# Side-chain replacements in a minibinder against a GCN5 family acetyltransferase

A protein surface that mixes carboxylates, exposed backbone and small hydrophobic patches poses a problem of compensation: a binder must bury the nonpolar atoms while replacing the hydrogen bonds that polar groups lose to desolvation. Here such a surface, on a GCN5 family acetyltransferase from Alphaproteobacteria, was the target of an 85-residue minibinder. All structures and binding effects were predicted, and none was measured.

Target sequence: MWVRSASQEDLEIVSTMLTETWHDTYDKIYGREKVAELTKQWHSVAALKQRLNKPRSEFIICDDGAEIGAMAFASQIDNETTMLHQLYVRPSTQGQGLGEKLLIEVEASFPDVRKVRLEVEEANERAIKFYQRNGFKQIGTTPDCGVKGSGIPAVIMEKVIW

Starting binder sequence: MKMLSRREVRRLFMRRLNRFARKNGIEHPRRYVPEEVGGLIRKVVTPNGKALTVFIDMTGGKIAEEKFDRLMDAFFDALEKALRQ

Modelled complex:
């Protein structure tokens, strides 16, 4: 699969991919109904179009011409820091190094920042280990991952790029 | 004589691209770089459809900073001209 920038034409497929991947990942953490509610709001074509058009951001995907196997969305939040908001690999395409490919492209796309920061649910041990292998270190915690009042504890992780 | 790694080359290329984009009012310059951002060949397609390619020779996995800077100066000068055609 190749890494490229997403376009408006990709958003229906990305919406479906994110809905499926979120249920697989988060039903056990948030509950099925909560996941359906969140992903409908956050991963509608309209919501993804807003991300696509966000200034100082990059929306990238892994594609092979037949399917989209992974996506990442990141934005520069200040002069030194990029926030990695999303990085998801479809379960059927895991184990192919797609997550690592996306991290390389995110880092390359924001050459002026010194660090990349993210939040990851404490219960998502697989993701935490993935980020640790890729040079991220825990720098803090939050009681509310993603949205205020979620009640889902997360770790805050950061990678120093230069 | 400073030698640049592939990672440093990737970062510095994108820094130059971002500077070029800001100067010329181009939003989301990454969208104009096809899937080769991580390779030895860099291609940029301008908003007016002009495509330019540069080969960054990294024999031994590194390139001298002075040589890289000369390549980038020439490439982005040509890109400026192509944008105006």
């Amino acid at each position: 699969m190749w890494v490229r920038s997403a376009s408006q034409e990709d958003l229906e497929i990305v919406s479906t991919m994110l809905t499926e991947t979120w249920h697989d990942t988060y039903d056990k953490i948030y509950g099925r109904e909560k996941v359906a509610e969140l992903t409908k709001q956050w991963h509608s074509v309209a919501a993804l179009k807003q991300r696509l058009n966000k200034p100082r951001s990059e929306f990238i995907i892994c594609d092979d011409g037949a399917e989209i196997g992974a996506m990442a969305f990141a934005s520069q939040i200040d002069n030194e820091t990029t926030m990695l908001h999303q990085l998801y690999v479809r379960p059927s395409t895991q184990g192919q190094g797609l997550g690592e490919k996306l991290l390389i492209e995110v880092e390359a796309s924001f050459p002026d920042v010194r660090k990349v920061r993210l939040e990851v649910e404490e219960a998502n041990e697989r993701a935490i280990k993935f980020y640790q292998r890729n040079g991220f270190k825990q720098i803090g915690t939050t009681p509310d991952c993603g949205v205020k009042g979620s009640g889902i504890p997360a770790v805050i992780m950061e990678k120093v790029i230069w | 004589m400073k030698m640049l790694s592939r990672r440093e080359v990737r970062r510095l290329f994108m820094r130059r691209l971002n500077r070029f984009a800001r100067k010329n009012g181009i939003e989301h310059p990454r969208r104009y770089v096809p899937e080769e951002v991580g390779g030895l060949i860099r291609k940029v397609v301008t908003p007016n459809g002009k495509a330019l390619t540069v080969f960054i020779d990294m024999t031994g996995g590194k390139i001298a900073e002075e040589k890289f800077d000369r390549l980038m100066d020439a490439f982005f000068d040509a890109l400026e001209k192509a944008l105006r055609q």

Each variant was compared with its parent sequence, the best design up to that point. Replacement positions always refer to the binder.

## The binder's first helix

In comparison to the parent sequence, the variant carrying R to N at positions 7 and 15 showed a predicted loss of affinity. Binder R7 had formed a salt bridge with target E107, although near the like charge of target K159. Binder R15 had paired with target D112 and lain against target P111, hydrogen bonding to its backbone. Short, neutral asparagine cannot form salt bridges, but the variant had no reliable pose, and neither replacement could be blamed alone.

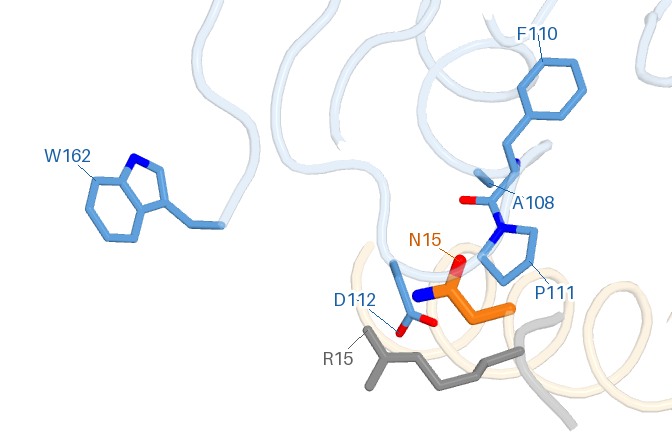
R to N at position 15, with the old side chain gray, the new one orange and target residues, including P111 and D112, blue. Here and below, any dashes link polar atoms that lie close in one sampled model; the text goes by what most predictions agree on, which may be fewer bonds.

With R to E at position 10 and G to N at position 38, the binder was predicted to be a looser partner. Binder R10 had rested on target I104 and A108, while loop residue G38 only grazed target E105. Glutamate may have been repelled by this acidic neighborhood, or the loop may have needed glycine's flexibility; the pose was too uncertain to tell.

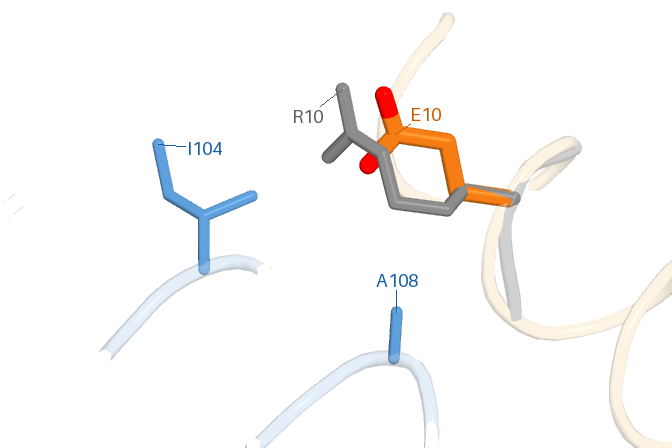
R to E at position 10 near target I104 and A108, with the variant overlaid on the earlier pose.

R to K at position 15 sent predicted binding down relative to the parent sequence. Lysine kept the charge but lacked the flat guanidinium group, which plausibly let arginine engage target P111 and D112 together. No dependable pose emerged, but charge alone appeared insufficient here.

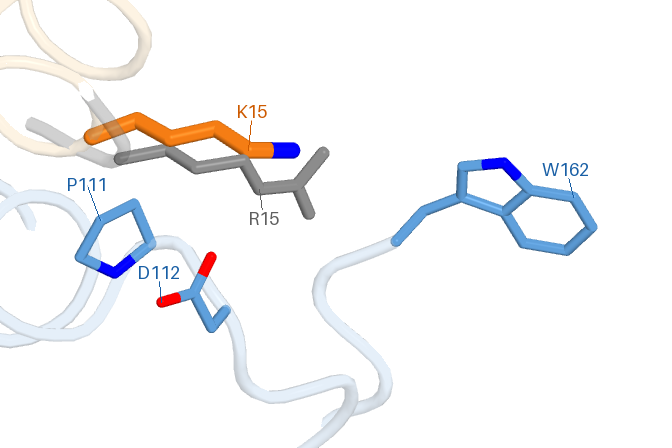
R to K at position 15, with target P111, D112 and W162.

Modeled together, R to K at position 11 and N to Q at position 18 appeared to impair binding. Binder R11 had hydrogen bonded to the backbone of target P111 and leaned on target P111 and W162, whereas N18 scarcely reached target S109 and P111. Losing arginine seemed the likelier cause, although it was not isolated and the new contacts were unresolved.

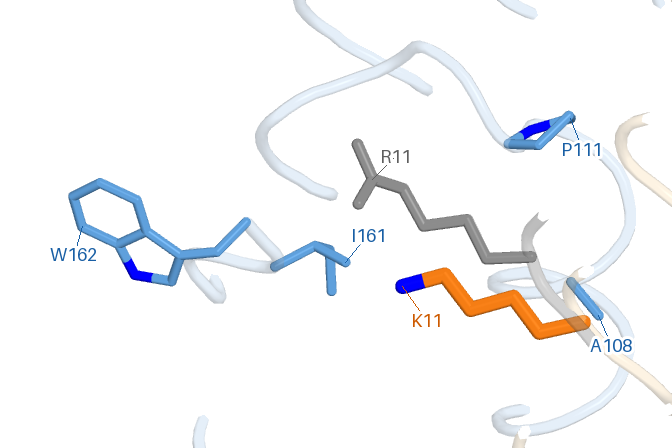
R to K at position 11, with target A108, P111, I161 and W162.

Versus the parent sequence, the variant with R to Q at position 7 and N to Q at position 18 was predicted to bind worse. It gave up the charge that had paired with target E107 and lengthened a peripheral amide. It could not be placed with confidence, leaving the cause open.

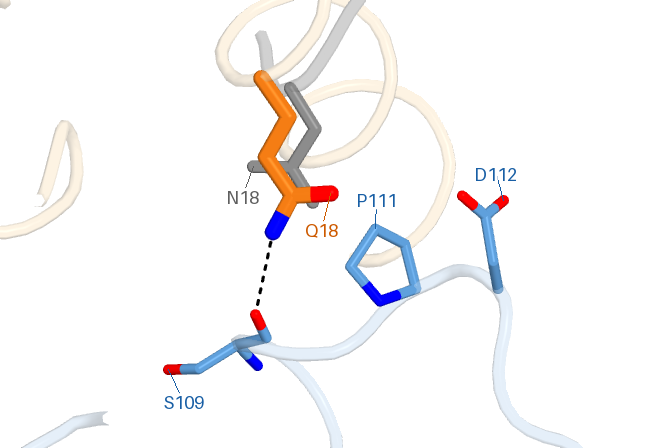
N to Q at position 18, with target S109, P111 and D112.

R to Q at position 7 with M to F at position 14 yielded a binder expected to grip the target less firmly. Flexible binder M14 had fitted against target A108 and P111. A rigid ring may have fitted less well, but R7 was also removed and no trustworthy pose was found. The starting design remained the parent sequence.

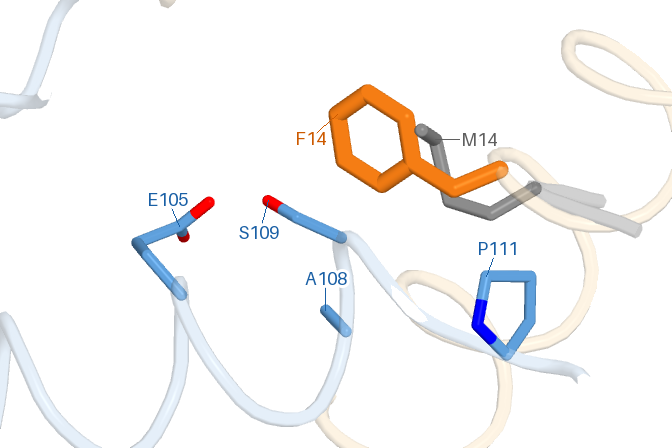
M to F at position 14, with target E105, A108, S109 and P111.

## The binder's strands and their surroundings

Compared with the parent sequence, the variant carrying M to R at position 14 and R to W at position 31 showed a large gain in predicted affinity. On the helix, R14 kept methionine's contacts with target A108 and P111, adding a salt bridge to target E58 and packing and hydrogen bonding with target S109. On the first strand, R31 had contacted target L52. W31 instead lay against target V3, R4, S5 and I60, hydrogen bonded to target E58, and paired its backbone with that of target S5. Indole, a broad nonpolar ring bearing an NH donor, plausibly suited this mixed patch.

The pose also shifted: binder R30 lost its contacts with target E58 and E105, while binder Y32 met target R4. Both replacements were carried forward.

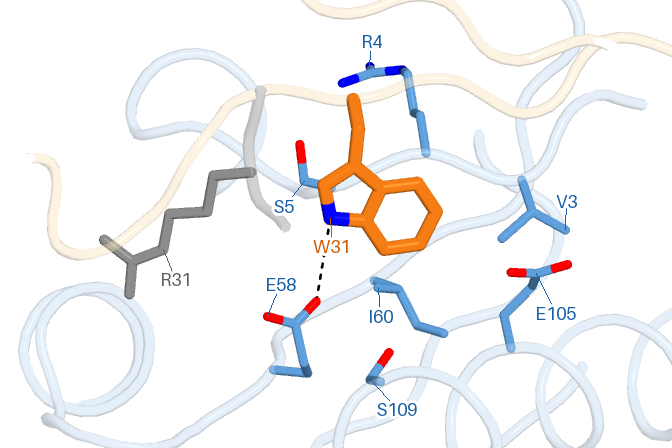
R to W at position 31 near target V3, R4, S5, E58 and I60, with the old binder overlaid on the new pose.

Once I to N at position 41 was introduced, the binder was predicted to be a tighter partner. Neither residue at this second-strand position touched the target consistently. Binder R14 gained packing against target E58, but the contacts offered no clear explanation. N41 was retained.

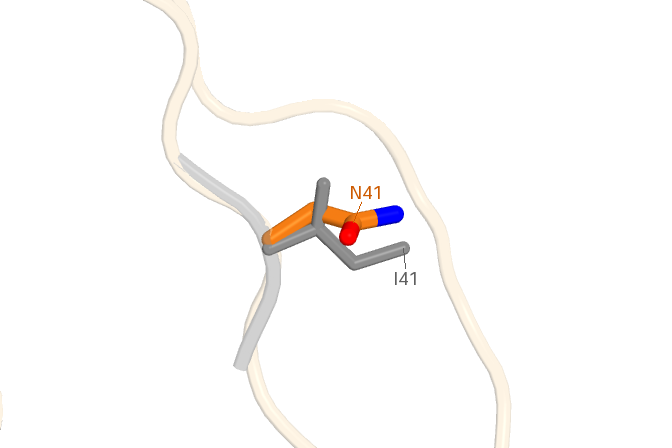
I to N at position 41, with no target residue close enough to be drawn.

H to K at position 28 with P to L at position 34 moved predicted binding up. In the binder loop, K28 preserved histidine's hydrogen bond to the backbone of target K54 and added bonds to the backbone and side chain of target S57. On the first strand, L34 extended proline's contact with target W2 to target M1, and binder Y32 also reached W2. Greater reach may have helped at either position, and both replacements entered the parent sequence.

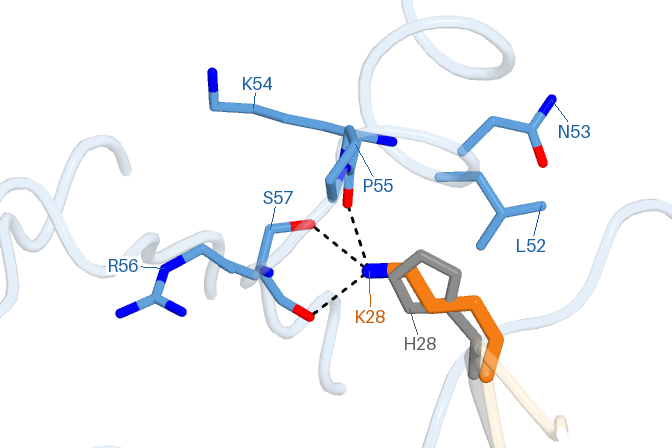
H to K at position 28, with target residues L52 through S57.

The reversion W to R at position 31 was modeled alone and appeared to impair binding severely. Arginine only skimmed target S5 and L52, losing the ring's packing and the hydrogen bonds to target S5 and E58. This isolated tryptophan as a major contributor, and it was kept.

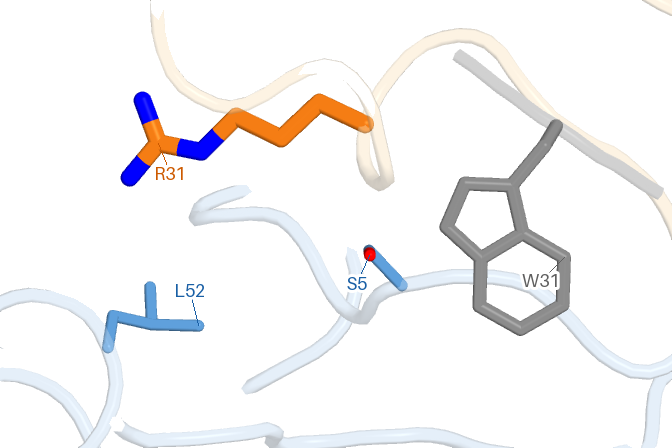
W to R at position 31 near target S5 and L52, with the old binder overlaid on the new pose.

Against the parent sequence, the variant with R to L at position 14 and Y to F at position 32 was computed to bind worse. F32 retained tyrosine's contacts with target W2 and R4. L14 still touched target A108 and S109 but lost the salt bridge to E58, the hydrogen bond to S109 and the contact with P111. These losses suggested position 14 as the cause without proving it.

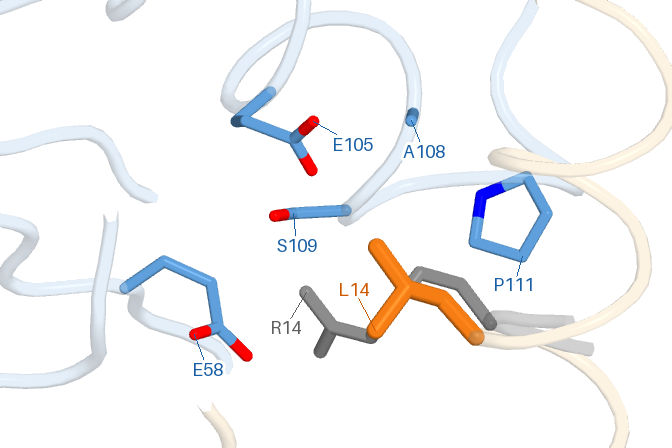
R to L at position 14, with target E58, E105, A108, S109 and P111.

P to Y at position 29 with W to H at position 31 produced a binder predicted to grip far less firmly. Loop position 29 stayed at the fringe of target S5. H31 kept the backbone hydrogen bonding to S5 but lost tryptophan's packing and its bond to target E58, and binder K28 lost its bonds to the backbone of target K54 and S57. The smaller ring probably covered too little of the patch.

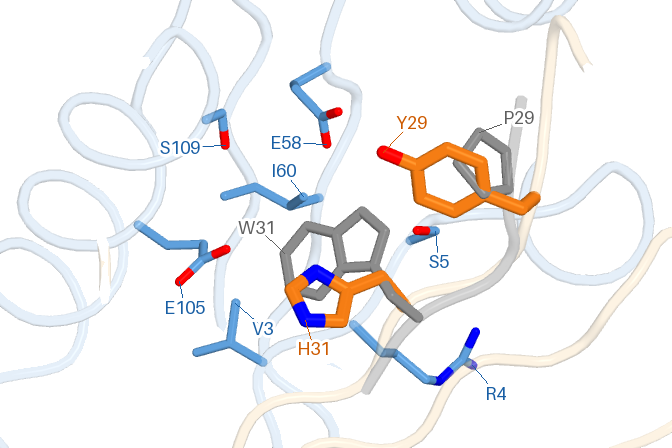
W to H at position 31 and P to Y at position 29, with target V3, R4, S5, E58 and I60.

Relative to the parent sequence, the variant carrying R to I at position 14 and W to A at position 31 showed a large predicted loss of affinity. I14 rested on target S109 and P111 without arginine's polar bonds, and A31 kept only the backbone hydrogen bonding to target S5. As with histidine, backbone pairing seemed unable to substitute for the indole, although both replacements may have contributed.

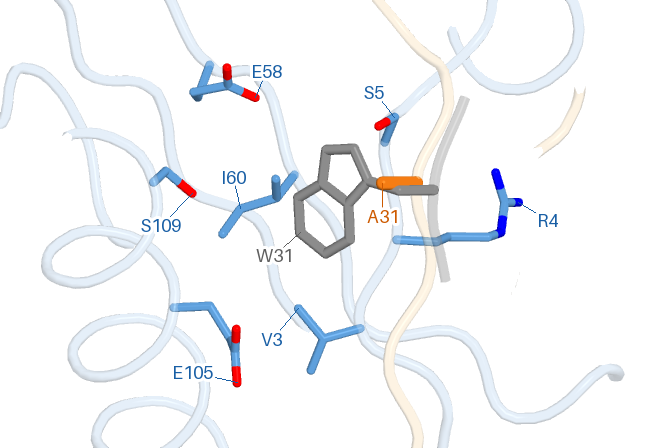
W to A at position 31, with target V3, R4, S5, E58 and I60.

## The amino-terminal end of the first helix

With R to K at position 7, the binder was predicted to be an essentially unchanged partner. In this parent sequence, R7 hydrogen bonded to the backbone of target I161. Lysine did likewise and also touched target W162, while binder R10 lost a salt bridge to target E105. Either donor apparently sufficed, and R7 stayed.

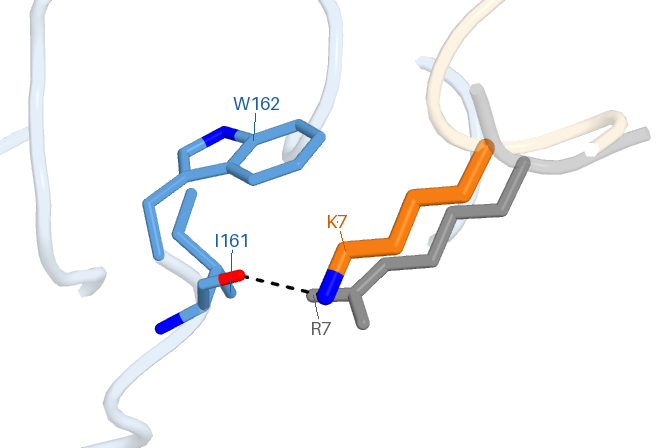
R to K at position 7, with target I161 and W162.

R to Y at position 10 with E to D at position 35 left predicted binding about level. Y10 kept contact with target I104 and traded the salt bridge to target E105 for packing, while binder R14 gained a salt bridge to E105, perhaps in compensation. Either acid at strand position 35 hardly reached target K101. Neither replacement was adopted.

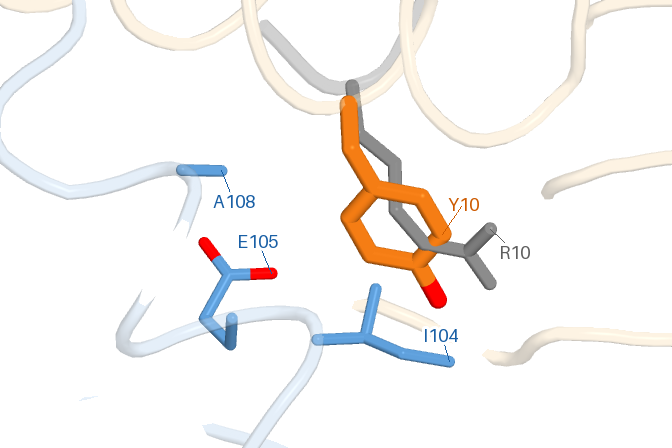
R to Y at position 10, with target I104, E105 and A108.

## The interface as a whole

The best design differed from the start by R14, K28, W31, L34 and N41. It was predicted to bind far better, through a confidently modeled interface.

Final binder sequence: MKMLSRREVRRLFRRRLNRFARKNGIEKPRWYVLEEVGGLNRKVVTPNGKALTVFIDMTGGKIAEEKFDRLMDAFFDALEKALRQ

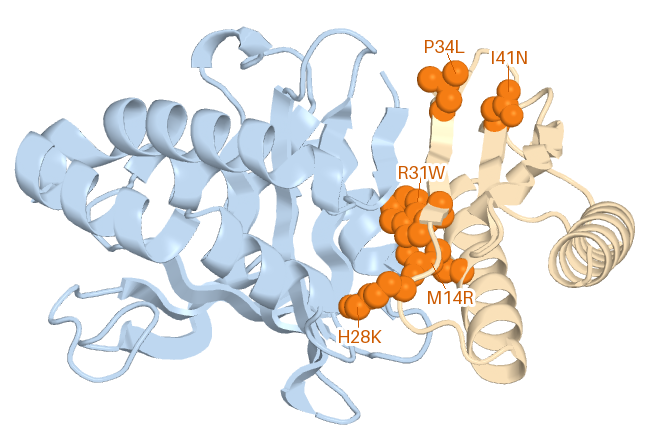
The final complex, with the target pale blue, the binder pale orange and side chains that differ from the start as orange spheres.

The predictions most clearly favored tryptophan at binder position 31, covering target V3, R4, S5 and I60 and hydrogen bonding to target E58. Binder Y32, V33 and L34 continued this aromatic and aliphatic packing along the target's amino terminus, with V33 pairing its backbone with target V3. On the helix, they favored arginine at positions 11, 14 and 15, surrounding target P111 and reaching target E58 and D112, although only position 15 was tested alone. They also favored asparagine at position 41, for unclear reasons, and a long hydrogen-bond donor at position 28 together with L34.

Lysine at position 7 was tolerated, as was tyrosine at position 10 alongside aspartate at position 35. The predictions argued against arginine or smaller residues at position 31, against lysine at position 15 and, less certainly, against purely hydrophobic residues at position 14 or an acid at position 10.